A phenylalanine on a β-strand is the most distinctive residue of this site on RsgA, a bacterial GTPase involved in small ribosomal subunit biogenesis. Nearby lie two arginines and an alanine-rich helix.

Target sequence: MNLSDNHQDSHASEETGRVVAAFGRRVLVEDREGARHSCMLSGRRLRPVCGDWVAWQRPVDDSDGLVTKIDPRKTELARPSRRGDREVLAANLSQVIIVAAPRPPPDPFLVDRYLAAAEMMGTAACIAYNKTDLDPAALSMDLAEFEALGYPVLRVSARDNTGMDELRHRLEAHTSILVGHSGVGKSSIINALLPDAELRTAALSAASGEGRHTTTASVLHRLPTGGELIDSPGVRDYAPPPIPVRNVGAGFREIAARQAGCRFSNCLHMEEPGCAVKEAVQSGEISARRYESYRRLVRLMEKLAPTP

Starting 67-residue minibinder: MSEEEFDEITQFAIHMLVSYAKKDKKKGMKAFKEFYKKLQENRDDKEKGEQLLKETERRLKRIGRGE

Folding the sequences together gives this model.
């Protein structure tokens, strides 16, 4: 709570609250008692997103409340806009759940990119392997490799509820998003976790008869077992953003842990002599697959963005 | 009202329904369906759509309080 620590003489109407939905210039703010209030924004430049802590003024009677300030964010889920500006999709998340399934088969490079994005944001990361009832014969990803790096791996099925209690427990202390390839079952997992899925589904069904419904807004859901889930089409389709080439190493735990041992402080772990990372790959301490993913990501980032 | 604006108002109303009317889902759904029908009937009038949203919010809050 950023405002209370300043001992500002807040009039009785100004409080701190959490943005739990944002749709254009209208937001839903949750107060400390958990009550939710429809609010408008005090200025054109305010762009709150789900997960923001805000200063806001309580409504008089049935009027809208008013958001006056966005508190500093601990984390941001962001992507480049078409103009190159930074577009924030959600704020103050603490965990990324990477959803994979046997169908479509996982792409380990994409998983590594999501993990790198989580490391750069400063969040925890977990892999949820969905559809555990399907044939595992297509082995394109070694889940044990991620466990060895310290990333939790959960085997779940939203259809038969297998492993879902472990997932709920993993979510208890976090504000989380689910990311991953289209078709891995993110929607099924989200619906299984949400407390009012039946009511929400009925309302969506009642509204679906007249055309295409799209939303750009994120929604924060309180989970009955503890924790929070931020969700929207933009969050579900979140692609790993470009990373400056010099920062790619920070996205790989086993590389970041060893790069201080490189002969040169600006080593990119590619062709440089005296590279502690390459030595660790040769010794087997860093997997060849993870190192190749690192190299692929460096080359990809060189193509997408000039070096700083 | 654009298709994007219509969808935004609709989604905001669904979130209000879920947020406010948990204690009486039948009354909540009735209020939402009546809102949505009127929203469709007034699709070209953004100011009316906003008025409908505020009226529906008040109704959903009363439902949540057991009124």
């Amino acid at each position: 709570m950023n405002l209370s620590d300043n001992h500002q003489d807040s009039h009785a109407s100004e409080e701190t609250g959490r943005v739990v939905a944002a749709f254009g210039r209208r937001v839903l703010v949750e107060d400390r008692e958990g009550a939710r209030h429809s609010c408008m924004l005090s200025g054109r430049r305010l762009r709150p997103v789900c997960g923001d802590w805000v200063a806001w003024q309580r409504p008089v009677d049935d009027s809208d409340g008013l958001v006056t300030k966005i508190d500093p964010r601990k984390t941001e889920l962001a992507r480049p806009s078409r103009r190159g500006d930074r577009e924030v999709l959600a704020a103050n998340l603490s965990q990324v759940i990477i959803v994979a399934a046997p169908r479509p088969p996982p792409d380990p490079f994409l998983v590594d990119r999501y993990l790198a994005a989580a490391e750069m944001m400063g969040t925890a990361a977990c892999i949820a392997y969905n559809k555990t009832d399907l044939d595992p014969a297509a082995l394109s990803m070694d889940l044990a490799e991620f466990e060895a790096l310290g990333y939790p791996v959960l085997r779940v099925s939203a259809r038969d509820n297998t492993g879902m209690d472990e997932l709920r427990h993993r979510l208890e202390a976090h504000t989380s998003i689910l990311v991953g390839h289209s078709g891995v079952g993110k929607s099924s997992i989200i619906n299984a976790l949400l407390p009012d899925a039946e009511l929400r589904t009925a309302a969506l069904s009642a509204a679906s008869g007249e055309g295409r419904h799209t939303t750009t807004a994120s929604v924060l859901h309180r989970l009955p077992t503890g924790g929070e889930l931020i969700d929207s089409p933009g969050v579900r389709d979140y692609a790993p953003p470009p990373i400056p080439v010099r920062n790619v190493g920070a996205g790989f735990r086993e590389i970041a842990a060893r790069q201080a041992g490189c002969r040169f402080s600006n080593c990119l772990h590619m062709e440089e002599p005296g590279c502690a990372v390459k030595e660790a790959v040769q010794s087997g301490e860093i997997s060849a697959r993870r190192y190749e993913s690192y190299r692929r990501l460096v080359r990809l980032m060189e193509k997408l963005a000039p070096t700083p | 009202m654009s298709e994007e604006e219509f969808d935004e108002i609709t989604q905001f109303a669904i979130h209000m329904l879920v947020s406010y009317a948990k204690k009486d889902k039948k009354k909540g759904m009735k209020a939402f369906k009546e809102f949505y029908k009127k929203l469709q009937e007034n699709r070209d009038d953004k100011e009316k759509g906003e008025q409908l949203l505020k009226e529906t919010e008040r109704r959903l809050k009363r439902i949540g309080r057991g009124e």

The binder's first helix sets Gln11 and Phe12 against that phenylalanine, target Phe23, and reaches target Arg36. Its second helix follows the target from Leu199 to Ala207, and its third meets an acidic target loop. All structures and binding effects here are predicted, not measured. Each candidate is compared with the baseline, the best design so far.

## Candidate 1: D7H

With D7H, the design is predicted to bind much like the baseline. In the first helix, Asp7 hydrogen-bonds to target His213 and the Thr214 backbone, whereas histidine only rests against Thr215. Those bonds appear dispensable, and the baseline stands.

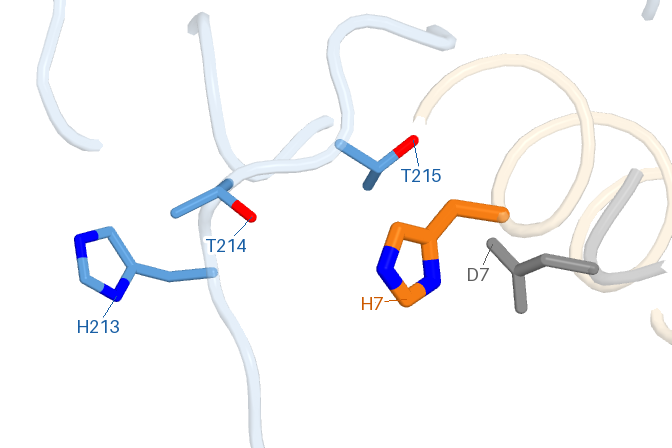
D7H beside His213, Thr214 and Thr215, with the old side chain gray, the new one orange and target residues blue. In every panel, a dashed line is a polar contact in that particular model; the text counts only contacts that most of the models share.

## Candidate 2: Y20F and G28R

Following Y20F and G28R, predicted binding falls below the baseline. Phe20 touches target Leu28 and Arg36 but lacks tyrosine's hydrogen bond to the Arg36 backbone. Arg28, in the binder's second helix, only grazes target Asp196 and Leu199, while binder Lys22 and Lys25 lose their respective contacts there. Either mutation could be responsible, and neither is kept.

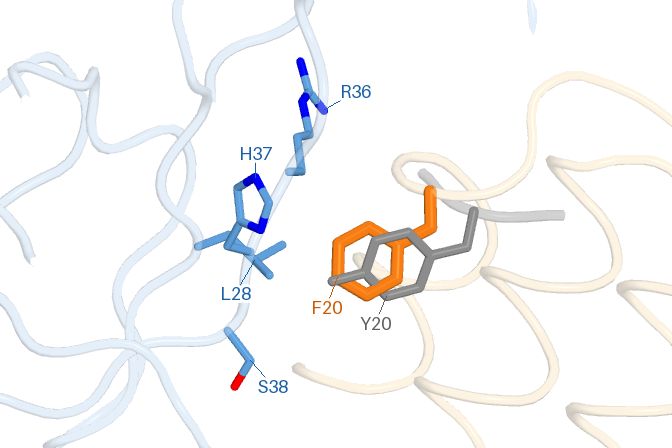
Y20F near target Leu28 and Arg36.

## Candidate 3: H15A

The modelled effect of H15A is a large improvement. His15, in the first helix, lies against target Val219, whereas alanine merely brushes Ala21, Phe23 and Leu28. Removing bulk probably lets the binder settle: its Ser19 packs against target Arg36, Phe32 reaches Ala207, and Lys25 bonds to the Pro195 backbone, although Lys22 loses its salt bridge. This becomes the baseline.

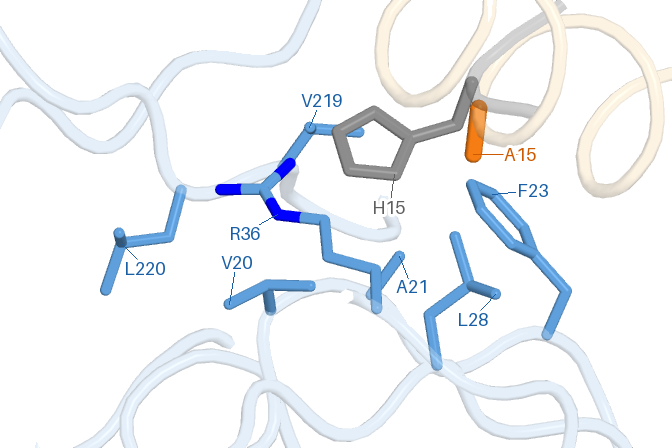
H15A among target Ala21, Phe23, Leu28 and Val219.

## Candidate 4: E50K and R59E

E50K and R59E leave predicted binding about level. In the third helix, Lys50 gives up glutamate's salt bridge to target Arg26, and position 59 makes no steady contact either way. Binder Lys22 regains its bridge to target Asp196, perhaps compensating. The baseline stays.

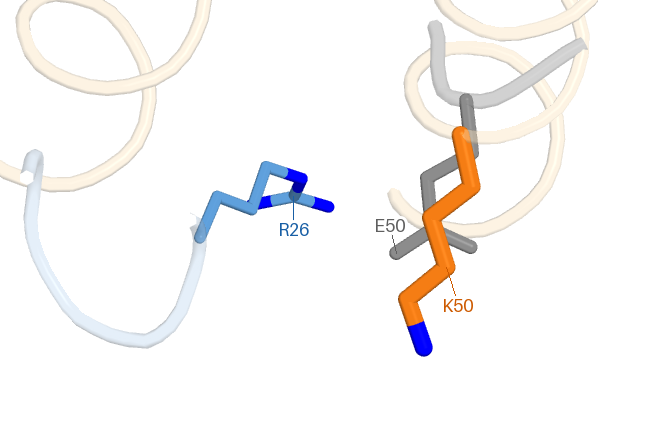
E50K beside target Arg26.

## Candidate 5: Q11D and F12Y

Swapping in Q11D and F12Y gives a far weaker predicted binder, with no reliable placement. In the baseline, both positions touch target Phe23, and Phe12 also meets Arg26, Val27, Leu28 and Ser38. A new charge or hydroxyl may be costly to bury here. Both are discarded.

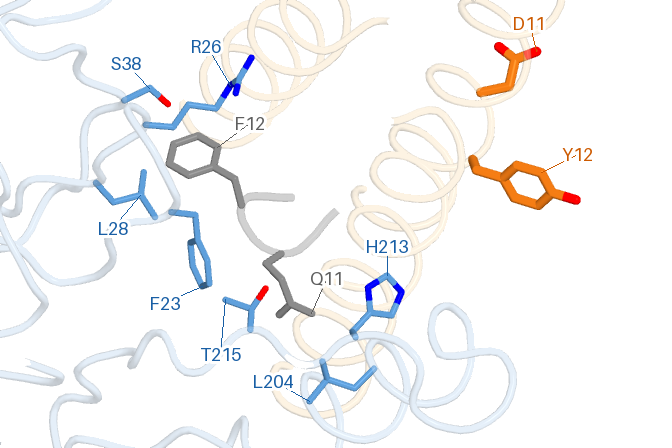
Q11D and F12Y, overlaid on the earlier pose, near target Phe23, Leu28 and Thr215.

## Candidate 6: Y20K and F32W

After Y20K and F32W, the target is expected to be bound far less well. Lys20 keeps the bond to the target Arg36 backbone but loses the ring's packing, and binder Ser19 loses its hydrogen bond to that arginine. Trp32 bonds to the target Ala203 backbone but leaves Ala207. The extra bond evidently cannot offset the losses, and both are dropped.

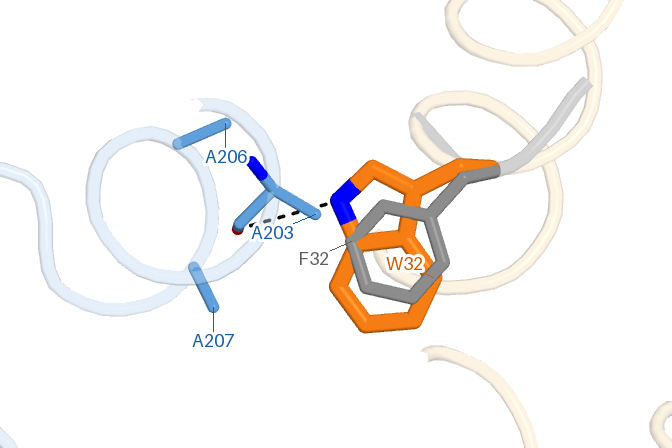
F32W against target Ala203, Ala206 and Ala207.

## Candidate 7: D7Q

The computed effect of D7Q is negligible. Asp7 only skims the target loop in this baseline, while the longer glutamine bonds to the Arg212 backbone and touches Thr214. Such peripheral bonds may merely replace bonds to water. The baseline is unchanged.

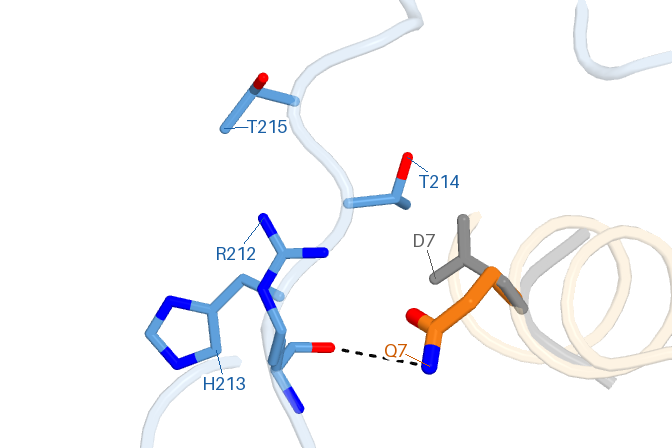
D7Q alongside target Arg212 through Thr215.

## Candidate 8: S19H and K25Y

S19H and K25Y weaken predicted binding. His19 retains the hydrogen bond to target Arg36 and adds contacts with Val20 and Leu28. Tyr25 lies on target Asp196 and Leu199 but loses lysine's bond to the Pro195 backbone. Crowding or that lost bond could explain the decline, and neither is retained.

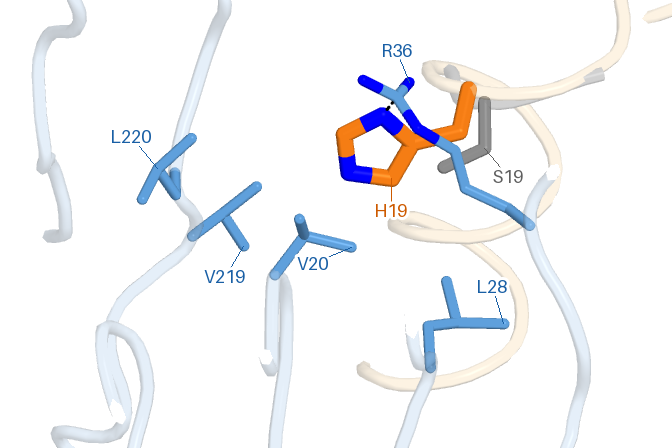
S19H near target Val20, Leu28 and Arg36.

## Candidate 9: S19L and L53D

With S19L and L53D, the design is predicted to bind far worse and has no dependable pose. Leucine cannot reproduce serine's hydrogen bond to target Arg36. Aspartate replaces a third-helix leucine that packs against target Arg26, and might also destabilize the binder's fold. Both are set aside.

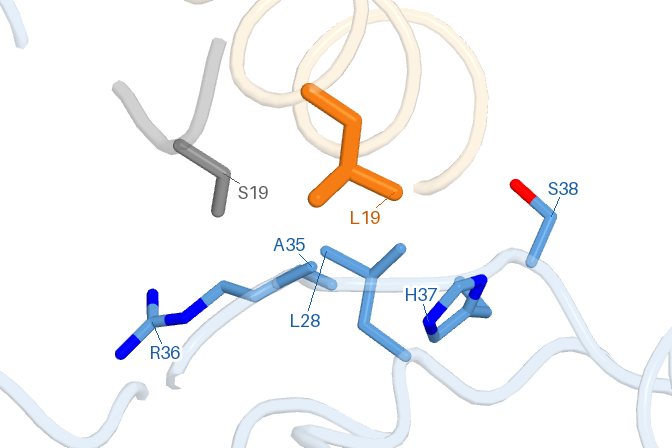
S19L, overlaid on the earlier pose, near target Leu28, Arg36 and Ser38.

## Candidate 10: Y20F and K22Q

Following Y20F and K22Q, predicted binding improves. Phe20 still packs against target Arg36 without the backbone bond, and Gln22, in the loop after the first helix, settles against target Asp196, which lysine hardly reaches. Credit cannot be divided, but the tyrosine hydroxyl seems unnecessary, pointing to G28R as the likelier liability in candidate 2. Both mutations enter the baseline.

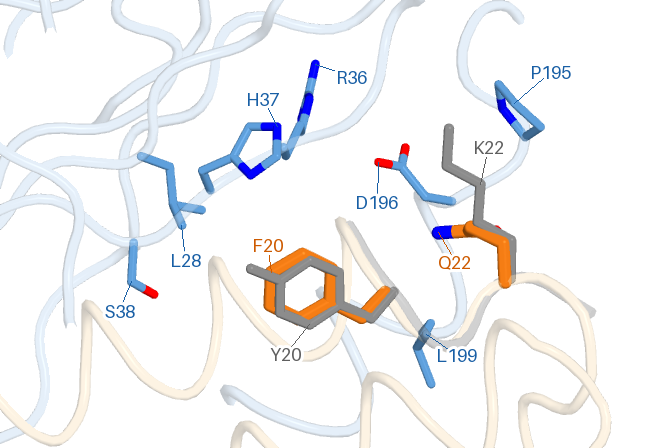
Y20F and K22Q near target Arg36 and Asp196.

## Candidate 11: L17S and R58E

The modelled effect of L17S and R58E is weaker binding. Serine largely relinquishes leucine's hydrophobic contact with target Leu199, which binder Lys25 also leaves. Glu58 forfeits the salt bridge to target Asp62 and brings like charge toward an acidic loop. Either loss could matter, so the baseline holds.

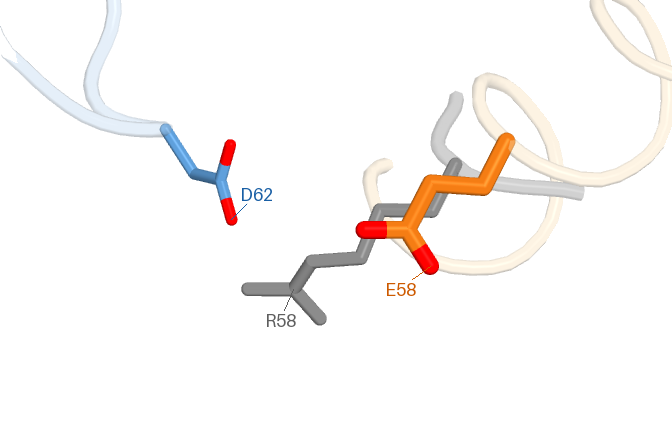
R58E near target Asp62.

## Candidate 12: E50W

E50W lowers predicted affinity. Tryptophan packs against target Arg26, which glutamate only brushes, but binder Leu53 loses that arginine and binder Glu8 leaves target Phe23 and Gly24. The large ring seems to displace more useful contacts, and is not kept.

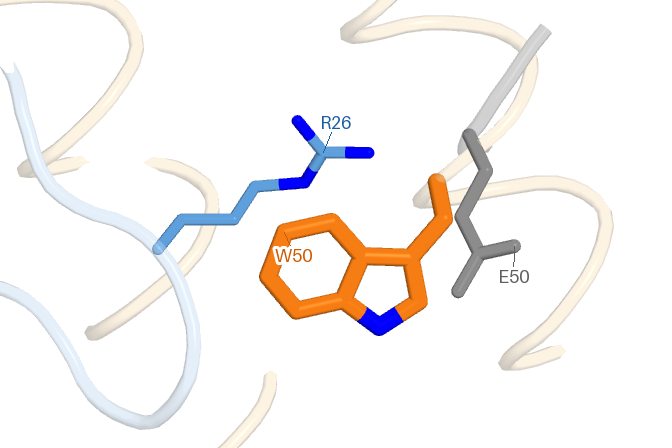
E50W beside target Arg26.

## Candidate 13: D7N and Q40K

Swapping in D7N and Q40K yields predicted binding comparable to the baseline. Asn7 gains a hydrogen bond to target Thr214, while Lys40, in the second helix, loses glutamine's faint contact with target Glu210. Position 7 again looks tolerant, and the baseline remains.

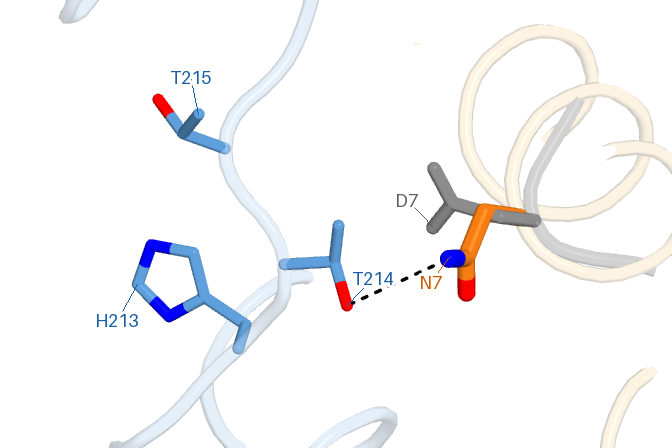
D7N beside target His213, Thr214 and Thr215.

## Candidate 14: E3H and F32K

After E3H and F32K, binding is expected to be far weaker, and the binder cannot be placed reliably. Glu3 has no steady target contact, whereas Phe32 rests on target Ala203. A charge replacing that hydrophobic ring is the likelier cause, though untested alone. Neither is adopted.

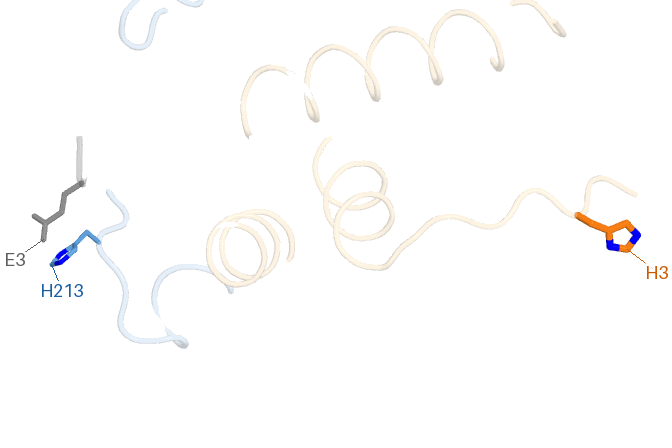
E3H, overlaid on the earlier pose, near target His213.

## Candidate 15: S19D and Y36W

The computed effect of S19D and Y36W is a large decline. Asp19 forms a salt bridge with target Arg36, but Trp36, in the binder's second helix, loses tyrosine's bond to the target Ala207 backbone. Binder Lys25 also loses its backbone bond. Charge pairing apparently does not compensate, and both are discarded.

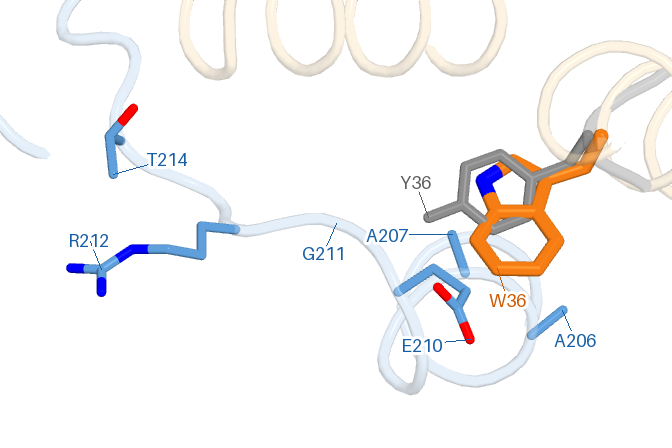
Y36W near target Ala207, Glu210 and Arg212.

## Candidate 16: V18K and R58K

V18K and R58K sharply reduce predicted binding. Lys58 preserves arginine's contacts with target Asp62, so suspicion falls on position 18. There, valine fits against target Asp196 and Arg200. Lysine pairs with Asp196 and bonds to target His221, but probably suffers from Arg200's nearby positive charge. The baseline stands.

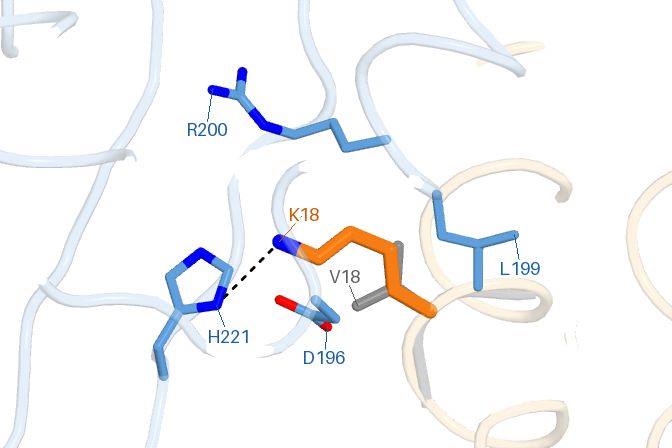
V18K among target Asp196, Arg200 and His221.

## Candidate 17: E8M and A15V

With E8M and A15V, the design is predicted to bind worse. Met8 keeps target Phe23 but loses Gly24. Val15 presses on target Phe23 and Val219, and the binder's Lys25 backbone bond disappears. This is consistent with limited room at position 15, although E8M may contribute. Neither is kept.

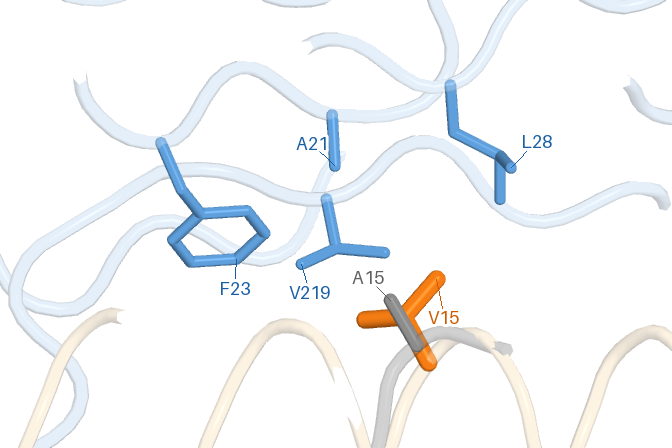
A15V among target Ala21, Phe23, Leu28 and Val219.

## What the target favors

The best design carries H15A, Y20F and K22Q, and is predicted to bind far better than the start, in a confidently modelled pose.

Final sequence: MSEEEFDEITQFAIAMLVSFAQKDKKKGMKAFKEFYKKLQENRDDKEKGEQLLKETERRLKRIGRGE

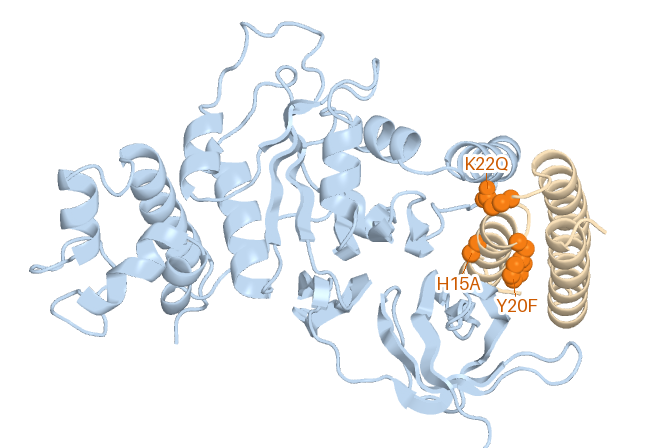
The final complex, with the target pale blue, the binder pale orange and the mutated side chains as orange spheres.

The predictions most clearly favor a small residue at binder position 15, where alanine alone brings a large gain. The remaining preferences rest largely on paired mutations. Along the first helix, they favor Gln11 and Phe12 around target Phe23, hydrophobic Leu17 and Val18 against target Leu199 and Arg200, and a small hydrogen-bonding Ser19 with an aromatic residue at 20 beside target Arg36. Neutral Gln22 suits target Asp196.

On the second helix, the models favor Lys25 and Tyr36 for bonds to the target backbone, and Phe32 over target Ala203. On the third, they favor Leu53 against target Arg26 and a positive residue at 58 facing target Asp62. Position 7 accepts varied polar residues. The changes to avoid are extra bulk at positions 15 and 50, and new charges at packed positions such as 18 and 32. Added contacts often accompany weaker predicted binding when existing ones are disturbed.